Shaping a Minibinder for an Archaeal Cupin Domain

The surface that the binder covers consists of neighbouring loops and parts of the adjoining strands on a cupin type-2 domain-containing protein from Archaea. The binder is a helical miniprotein of 88 residues. Every structure and every judgement about binding here comes from computation, with no experiment behind it.

Target sequence: MLGMIVKHLSEVVPERDGDFTRWYLSRADRGHSLAVRYVELTGIVPPHTHDVEETIFYIEGKGLARVGGKEVRVKPGTMVVVPPGTVHSSIREGLEPLRYLAIFVGSPDL

Starting binder sequence: MKYSKPAYKRFVLRALREAAEYFVENGGTQETIDAYARRKIARGDEVEREVYEFLQYEFSRIAEESGGDREKFLRGAERLERYLDFFL

Computed backbone of the complex, before any changes:
Amino acid sequence: MLGMIVKHLSEVVPERDGDFTRWYLSRADRGHSLAVRYVELTGIVPPHTHDVEETIFYIEGKGLARVGGKEVRVKPGTMVVVPPGTVHSSIREGLEPLRYLAIFVGSPDL
Amino acid sequence: MKYSKPAYKRFVLRALREAAEYFVENGGTQETIDAYARRKIARGDEVEREVYEFLQYEFSRIAEESGGDREKFLRGAERLERYLDFFL
Repeated sequence: MLGMIVKHLSEVVPERDGDFTRWYLSRADRGHSLAVRYVELTGIVPPHTHDVEETIFYIEGKGLARVGGKEVRVKPGTMVVVPPGTVHSSIREGLEPLRYLAIFVGSPDL
Repeated sequence: MKYSKPAYKRFVLRALREAAEYFVENGGTQETIDAYARRKIARGDEVEREVYEFLQYEFSRIAEESGGDREKFLRGAERLERYLDFFL
């Protein structure tokens, strides 16, 4: 039986890659179904794909999401589902970082 | 998507390297970068448009940070390549 996961952002050392900072809250590599990351974006995420579905829930800031050739403006409270294998990217707009929760069904790193 | 994941990675990295070579030879100014991206987008599909728009953004930042210094521009392009090789 899989156990409970409890994490607070302050307990997690983020991985920083220029404009893209990730807090790994859960990984889908030890019997759990979801990978969950908190993300802070101060620029642009490269257009990329994952073999797994991603749900993005925006918490703070404003931006533009591109998913499969479609554009949507995002703001706090916006939810976007990215189907598996769909090219997508995100761009921060305005002065505030774009902050969101990224949830994957499975591991996005494979 | 019409690209496999490895084929997509190979396309993006090749596109980056070709763009970098072009800017080294022809100057990495905002004007040159915009013209190059416009040409590639006009020839490409939606996937290619997204990739070249991303590269336009990144090379514009590299050009601004480099301040006309060719060696700094090259180092910026190399850092971007290493990042994408890891990320993708």

Each candidate is made from the best design so far and compared with it, and all changes are to the binder. The starting design has no reliably predicted position on the target.

1. Lys5Tyr scores below the starting design. The change replaces a flexible, positive side chain in helix 1 with an aromatic ring. Neither version is placed with confidence, so contacts cannot explain the decline.

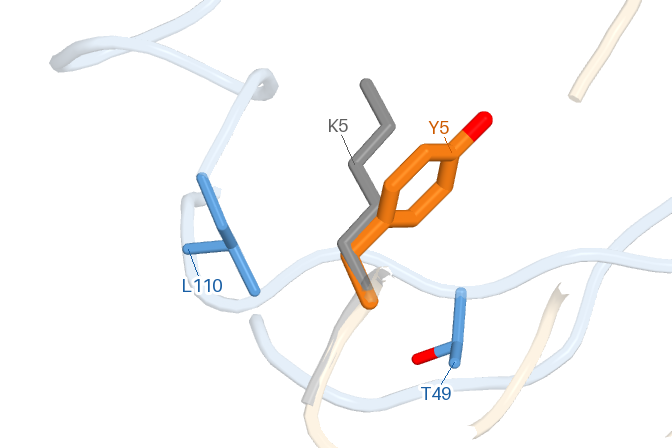
Lys5Tyr is shown with the old binder laid onto the new pose, the old side chain in gray, the new in orange, and target Thr49 and Leu110 in blue. In every panel, a dashed line is a polar contact in that particular model; the description keeps to bonds found in a majority of the models.

2. Glu53Pro/Tyr57Phe is a poorer predicted binder than the start. Helix 3 loses a charge and a hydroxyl, and the pose remains uncertain. Proline cannot donate a backbone hydrogen bond and may disturb the helix, although its effect is not separated from that of Phe57.

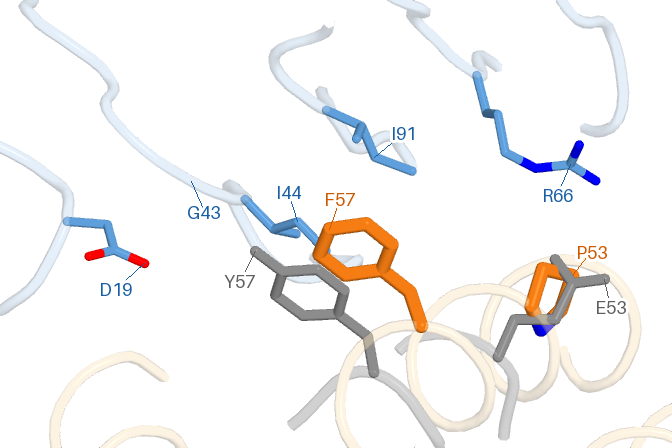
Glu53Pro and Tyr57Phe are shown with target Asp19, Ile44 and Arg66.

3. Tyr8Ile scores about level with the start and is not kept. A branched aliphatic side chain replaces a ring in helix 1. With no dependable pose for either, the tie says little about what this position needs in a formed interface.

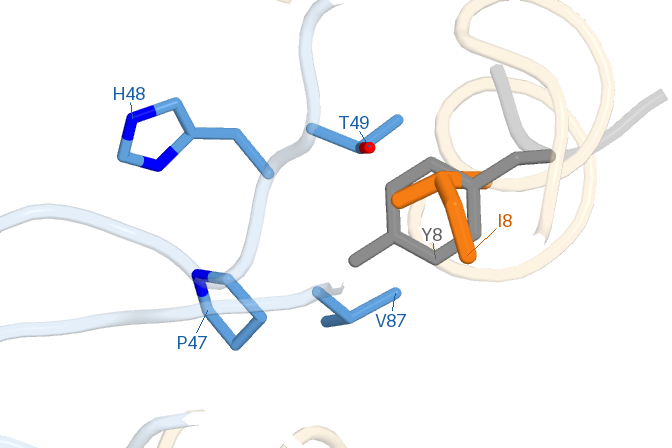
Tyr8Ile is shown with target Pro47, His48, Thr49 and Val87.

4. Tyr8Phe/Phe54Asn/Tyr57Thr scores below the start. Helix 1 loses a hydroxyl, and two rings in helix 3 give way to small polar groups. The loss of nonpolar surface may matter, but there are no trustworthy contacts to confirm it.

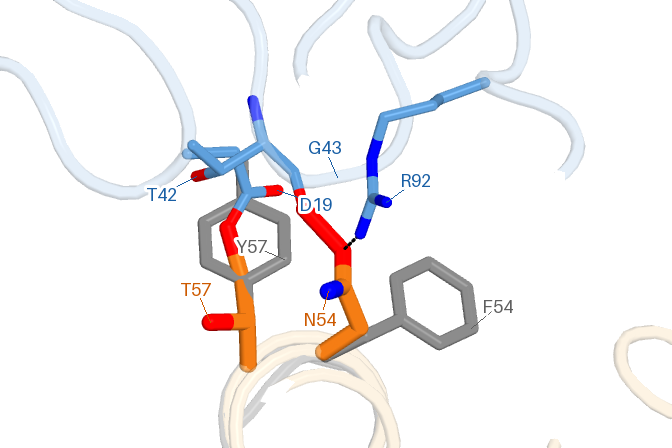
Phe54Asn and Tyr57Thr appear with target Asp19, Thr42, Gly43 and Arg92, with the old binder laid onto the new pose.

5. Met1Arg/Arg49Met/Phe87Asn gives a poorer predicted binder. The changes add a positive side chain at the amino terminus, remove one from helix 3 and take a ring from helix 4. The placement is still unresolved, and so is the cause.

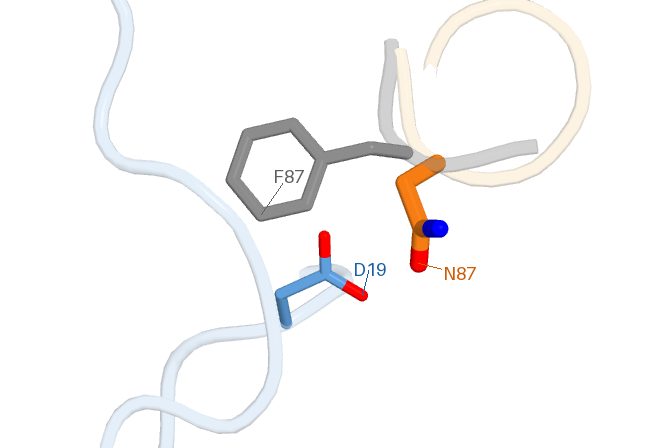
Phe87Asn appears with target Asp19, with the old binder laid onto the new pose.

6. Leu88His scores below the start. The binder's carboxy-terminal residue trades a hydrophobic side chain for a more polar imidazole, but neither model is certain enough to show why this is unfavorable.

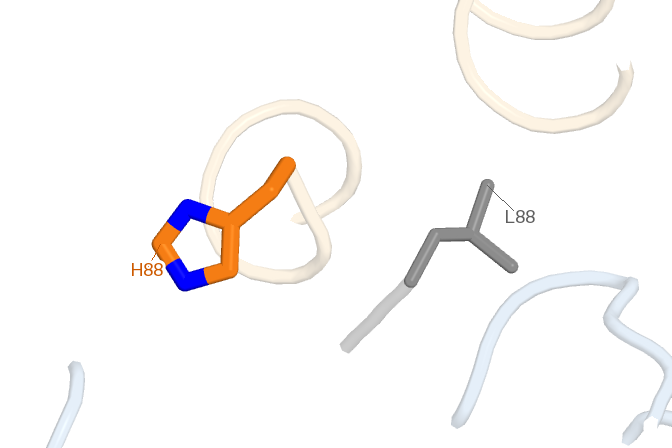
Leu88His is shown with the old binder laid onto the new pose and no target residue near enough to draw.

7. Glu50Leu/Phe54Pro/Phe87Tyr is a poorer predicted binder, so the start remains the best design so far. Helix 3 exchanges an acid for leucine and a ring for proline, while helix 4 gains a hydroxyl. No clear pose emerges. A proline in mid-helix could mask any benefit from the other changes.

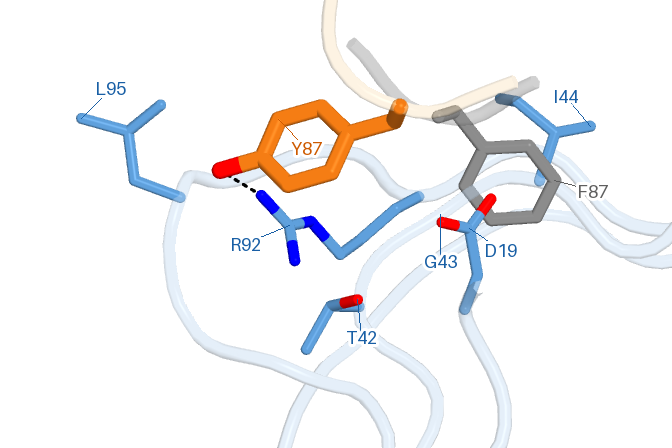
Phe87Tyr appears with target Asp19, Ile44, Arg92 and Leu95, with the old binder laid onto the new pose.

8. Glu50Met scores far above the start and becomes the best design so far. The binder now takes a well-defined position, with Met50 of helix 3 lying against target Pro47, Arg66 and Val87. This single change accounts for the gain. Glutamate is probably costly to bury beside proline and valine, even with an arginine nearby, whereas flexible, uncharged methionine can fit against both and along the arginine's hydrocarbon stem.

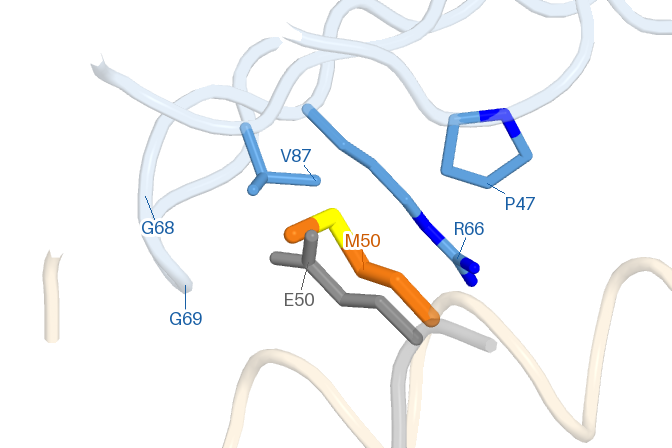
Glu50Met is shown with target Pro47, Arg66, Gly68, Gly69 and Val87.

9. Met50Asp/Leu84Glu/Phe87Tyr scores far below the Met50 design, and the defined pose is lost. Before the changes, binder Leu84 rests on target Pro46, and binder Phe87 sits among target Phe20, Val45, Pro46 and His48. All three changes bring polar groups to packing positions. The return of an acid at position 50 is a likely contributor, though the helix 4 changes may share the blame.

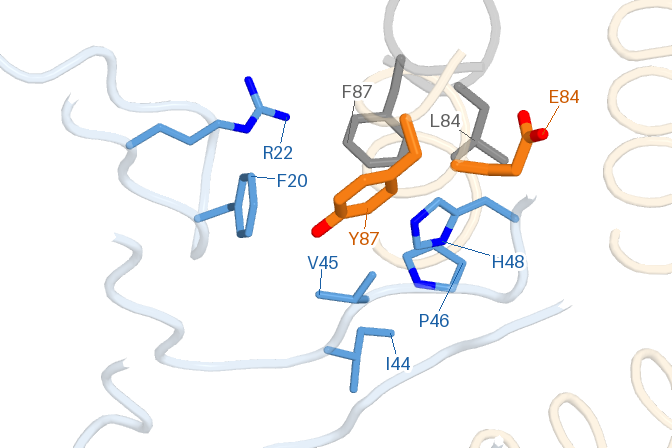
Leu84Glu and Phe87Tyr are shown with target Phe20, Val45, Pro46 and His48.

10. Lys2Arg/Arg49Val/Leu84Phe is a poorer predicted binder than the Met50 design. Binder Lys2 hydrogen-bonds to the backbone of target Pro84 and lies against Gly85, while Arg2 only grazes Gly85. Val49 removes a positive charge near target Arg66 but makes no lasting contact. Phe84 still meets target Pro46, yet binder Phe87 loses target Val45, perhaps displaced by its bulkier neighbour.

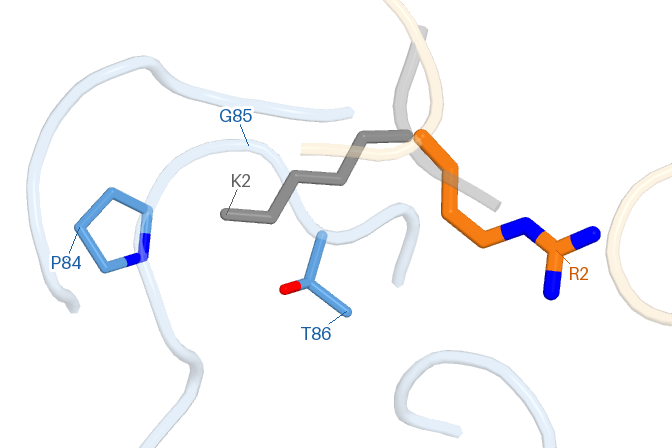
Lys2Arg is shown with target Pro84, Gly85 and Thr86.

11. Phe54Tyr/Phe86Arg scores above the best design so far, and both changes are carried forward. Tyr54 covers target Ile44, Pro46 and Pro47 as phenylalanine does. In helix 4, Phe86 has no consistent partner, whereas Arg86 forms a salt bridge with target Asp17. Binder Tyr83 also gains contact with target Gly18. The new charge pair is a plausible reason for the gain, but neither change is tested alone.

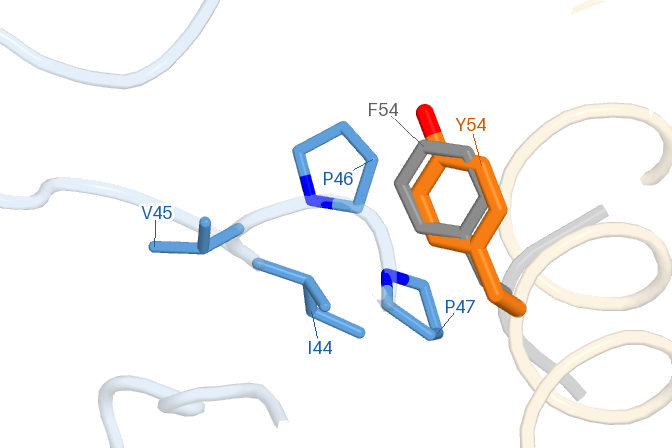
Phe54Tyr is shown with target Ile44, Val45, Pro46 and Pro47.

12. Met1His/Tyr8Phe/Tyr83Arg is a better predicted binder, and all three changes are kept. Position 1 only brushes target Gly85 in either form. Phe8 gives up a hydrogen bond to the backbone of target Pro47 but stays against Pro47, His48, Thr49 and Val87. Arg83 trades tyrosine's packing on target Asp17, Gly18 and Pro46 for a salt bridge with Asp17, and binder Val51 now reaches target Pro47. Together, the new contacts appear to outweigh those lost.

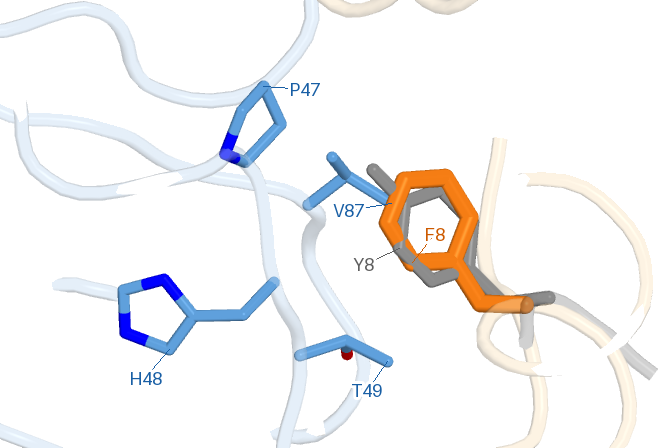
Tyr8Phe is shown with target Pro47, His48, Thr49 and Val87.

13. Lys5Arg scores about the same as candidate 12, so lysine stays. Both long, positive residues hydrogen-bond from helix 1 to the backbone of target Pro108, which probably explains the tie.

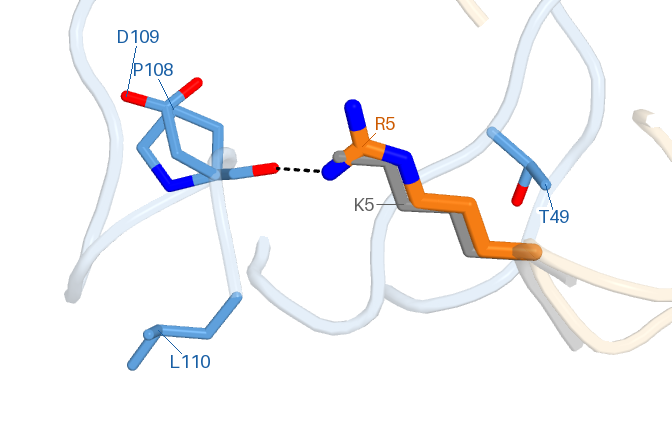
Lys5Arg is shown with target Thr49, Pro108, Asp109 and Leu110.

14. Tyr3Val/Arg49Tyr/Tyr54Leu is a far poorer predicted binder than candidate 12. In the binder's amino-terminal loop, Val3 replaces glancing contacts with target Thr49 and Gly85 by a backbone-to-backbone hydrogen bond with Gly85. Tyr49 touches and hydrogen-bonds to target Arg66 but forfeits a salt bridge with target Glu71. Leu54 keeps the partners of Tyr54, while binder Phe8 loses target Thr49 and binder Val51 loses target Pro47. Central packing may loosen without the ring at position 54, though the contacts only partly explain so large a fall.

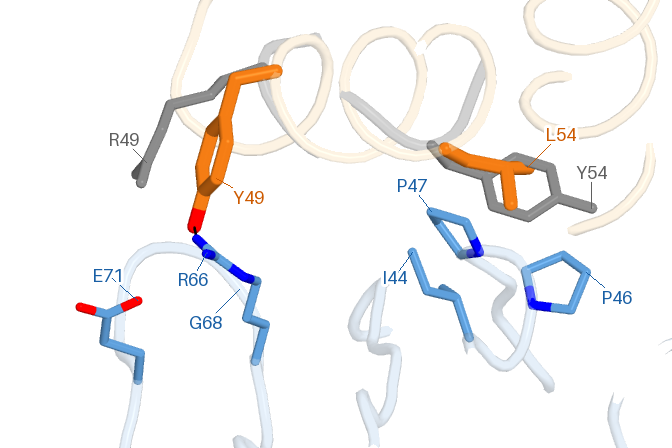
Arg49Tyr and Tyr54Leu are shown with target Ile44, Pro46, Pro47, Arg66 and Glu71.

15. Arg49Lys scores roughly level with the best design so far and is not adopted. Binder Arg49 pairs with target Glu71 but also lies near the positive target Arg66, while Lys49 holds no persistent contact. Losing an attraction and a repulsion together may leave the balance unchanged.

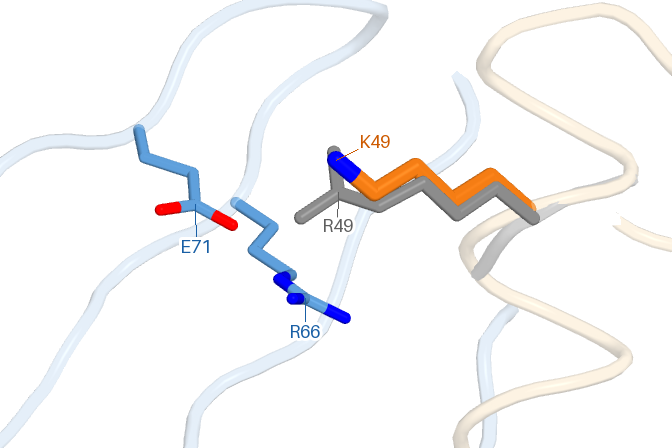
Arg49Lys is shown with target Arg66 and Glu71.

16. Glu53Leu/Tyr57Phe scores below candidate 12. Binder Glu53 forms a salt bridge with target Arg66, which leucine hardly reaches. Binder Tyr57 lies against and hydrogen-bonds to target Asp19, whereas Phe57 retains only the contact with target Ile44. Both changes remove polar interactions, suggesting that greater hydrophobicity does not suit this edge of helix 3.

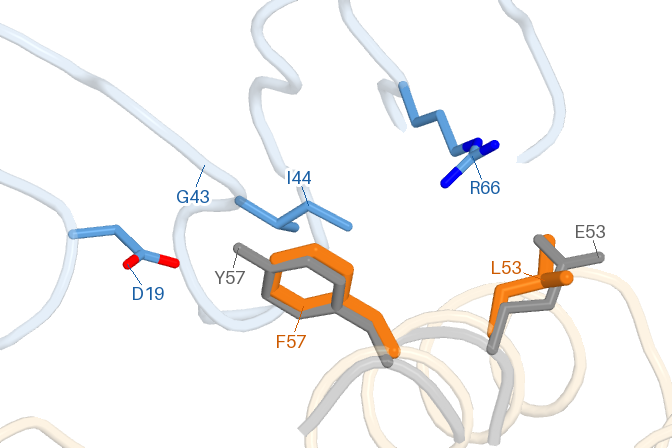
Glu53Leu and Tyr57Phe are shown with target Asp19, Gly43, Ile44 and Arg66.

17. His1Met/Glu46Pro is about as good a predicted binder as candidate 12, which stays in place. Met1 loses a faint contact with target Gly85, and binder Pro46 meets target Gly69 just as glutamate does. Binder Met50 gains target His88, while binder Arg49 leaves both target Arg66 and Glu71. Proline may be tolerated here because it sits near the beginning of helix 3, where its missing backbone hydrogen matters less.

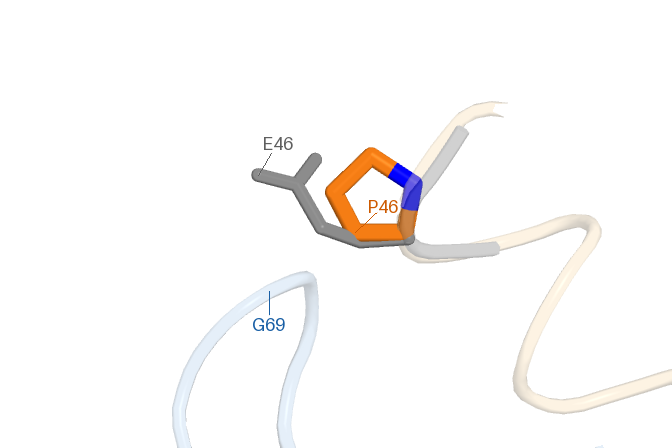
Glu46Pro is shown with target Gly69.

18. Tyr54Ile/Arg61Tyr/Leu88Ile scores far below candidate 12 and can no longer be placed reliably. The changes remove the ring over target Ile44, Pro46 and Pro47, the helix 3 arginine that pairs with target Asp19, and the leucine against target His48. Poorer shape matching and the lost salt bridge could both contribute, and their shares cannot be separated.

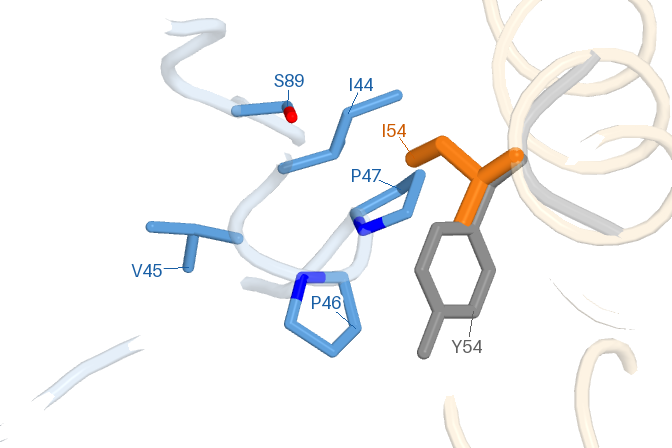
Tyr54Ile appears with target Ile44, Val45, Pro46, Pro47 and Ser89, with the variant laid onto the earlier design's pose.

The best design overall is candidate 12, which carries Met1His/Tyr8Phe/Glu50Met/Phe54Tyr/Tyr83Arg/Phe86Arg. It is a far better predicted binder than the start, and its interface is modelled with confidence.

Final binder sequence: HKYSKPAFKRFVLRALREAAEYFVENGGTQETIDAYARRKIARGDEVERMVYEYLQYEFSRIAEESGGDREKFLRGAERLERRLDRFL

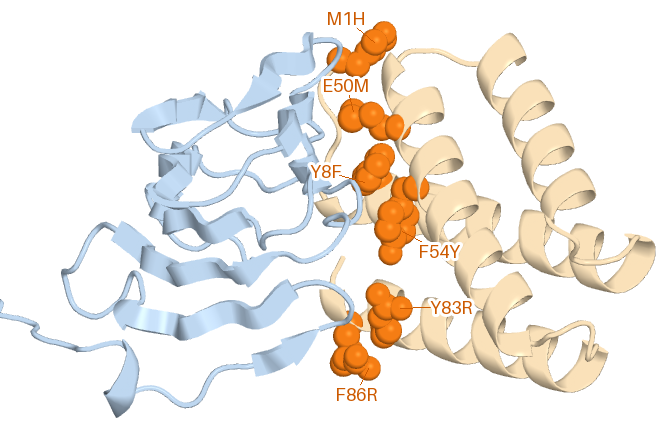
The whole final complex is shown with the target in pale blue, the binder in pale orange and the side chains that differ from the start as orange spheres.

The predictions favor a binder that covers the target's Ile44 to His48 loop and nearby Val87 with nonpolar side chains. The clearest preference is for methionine over glutamate at binder position 50. Around it, the favored design has aromatic rings at positions 8, 54 and 87, supported by Val47, Val51, Leu84 and Leu88. Both phenylalanine and tyrosine serve at position 54, and every candidate without a ring of this kind there scores lower, although each also carries other changes.

At the rim, the predictions favor complementary polar groups: binder Glu53 for target Arg66, binder Tyr57 and Arg61 for target Asp19, and a helix 4 arginine for target Asp17, a role that Arg83 fills in the final model. Lysine and arginine do about equally well at binder positions 5 and 49. The main thing to avoid is an acid at position 50. Less certainly, because the evidence comes from combined changes, the predictions also disfavor polar replacements at positions 84 and 87, proline in the middle of helix 3, and nonpolar replacements that break the pairings at the rim.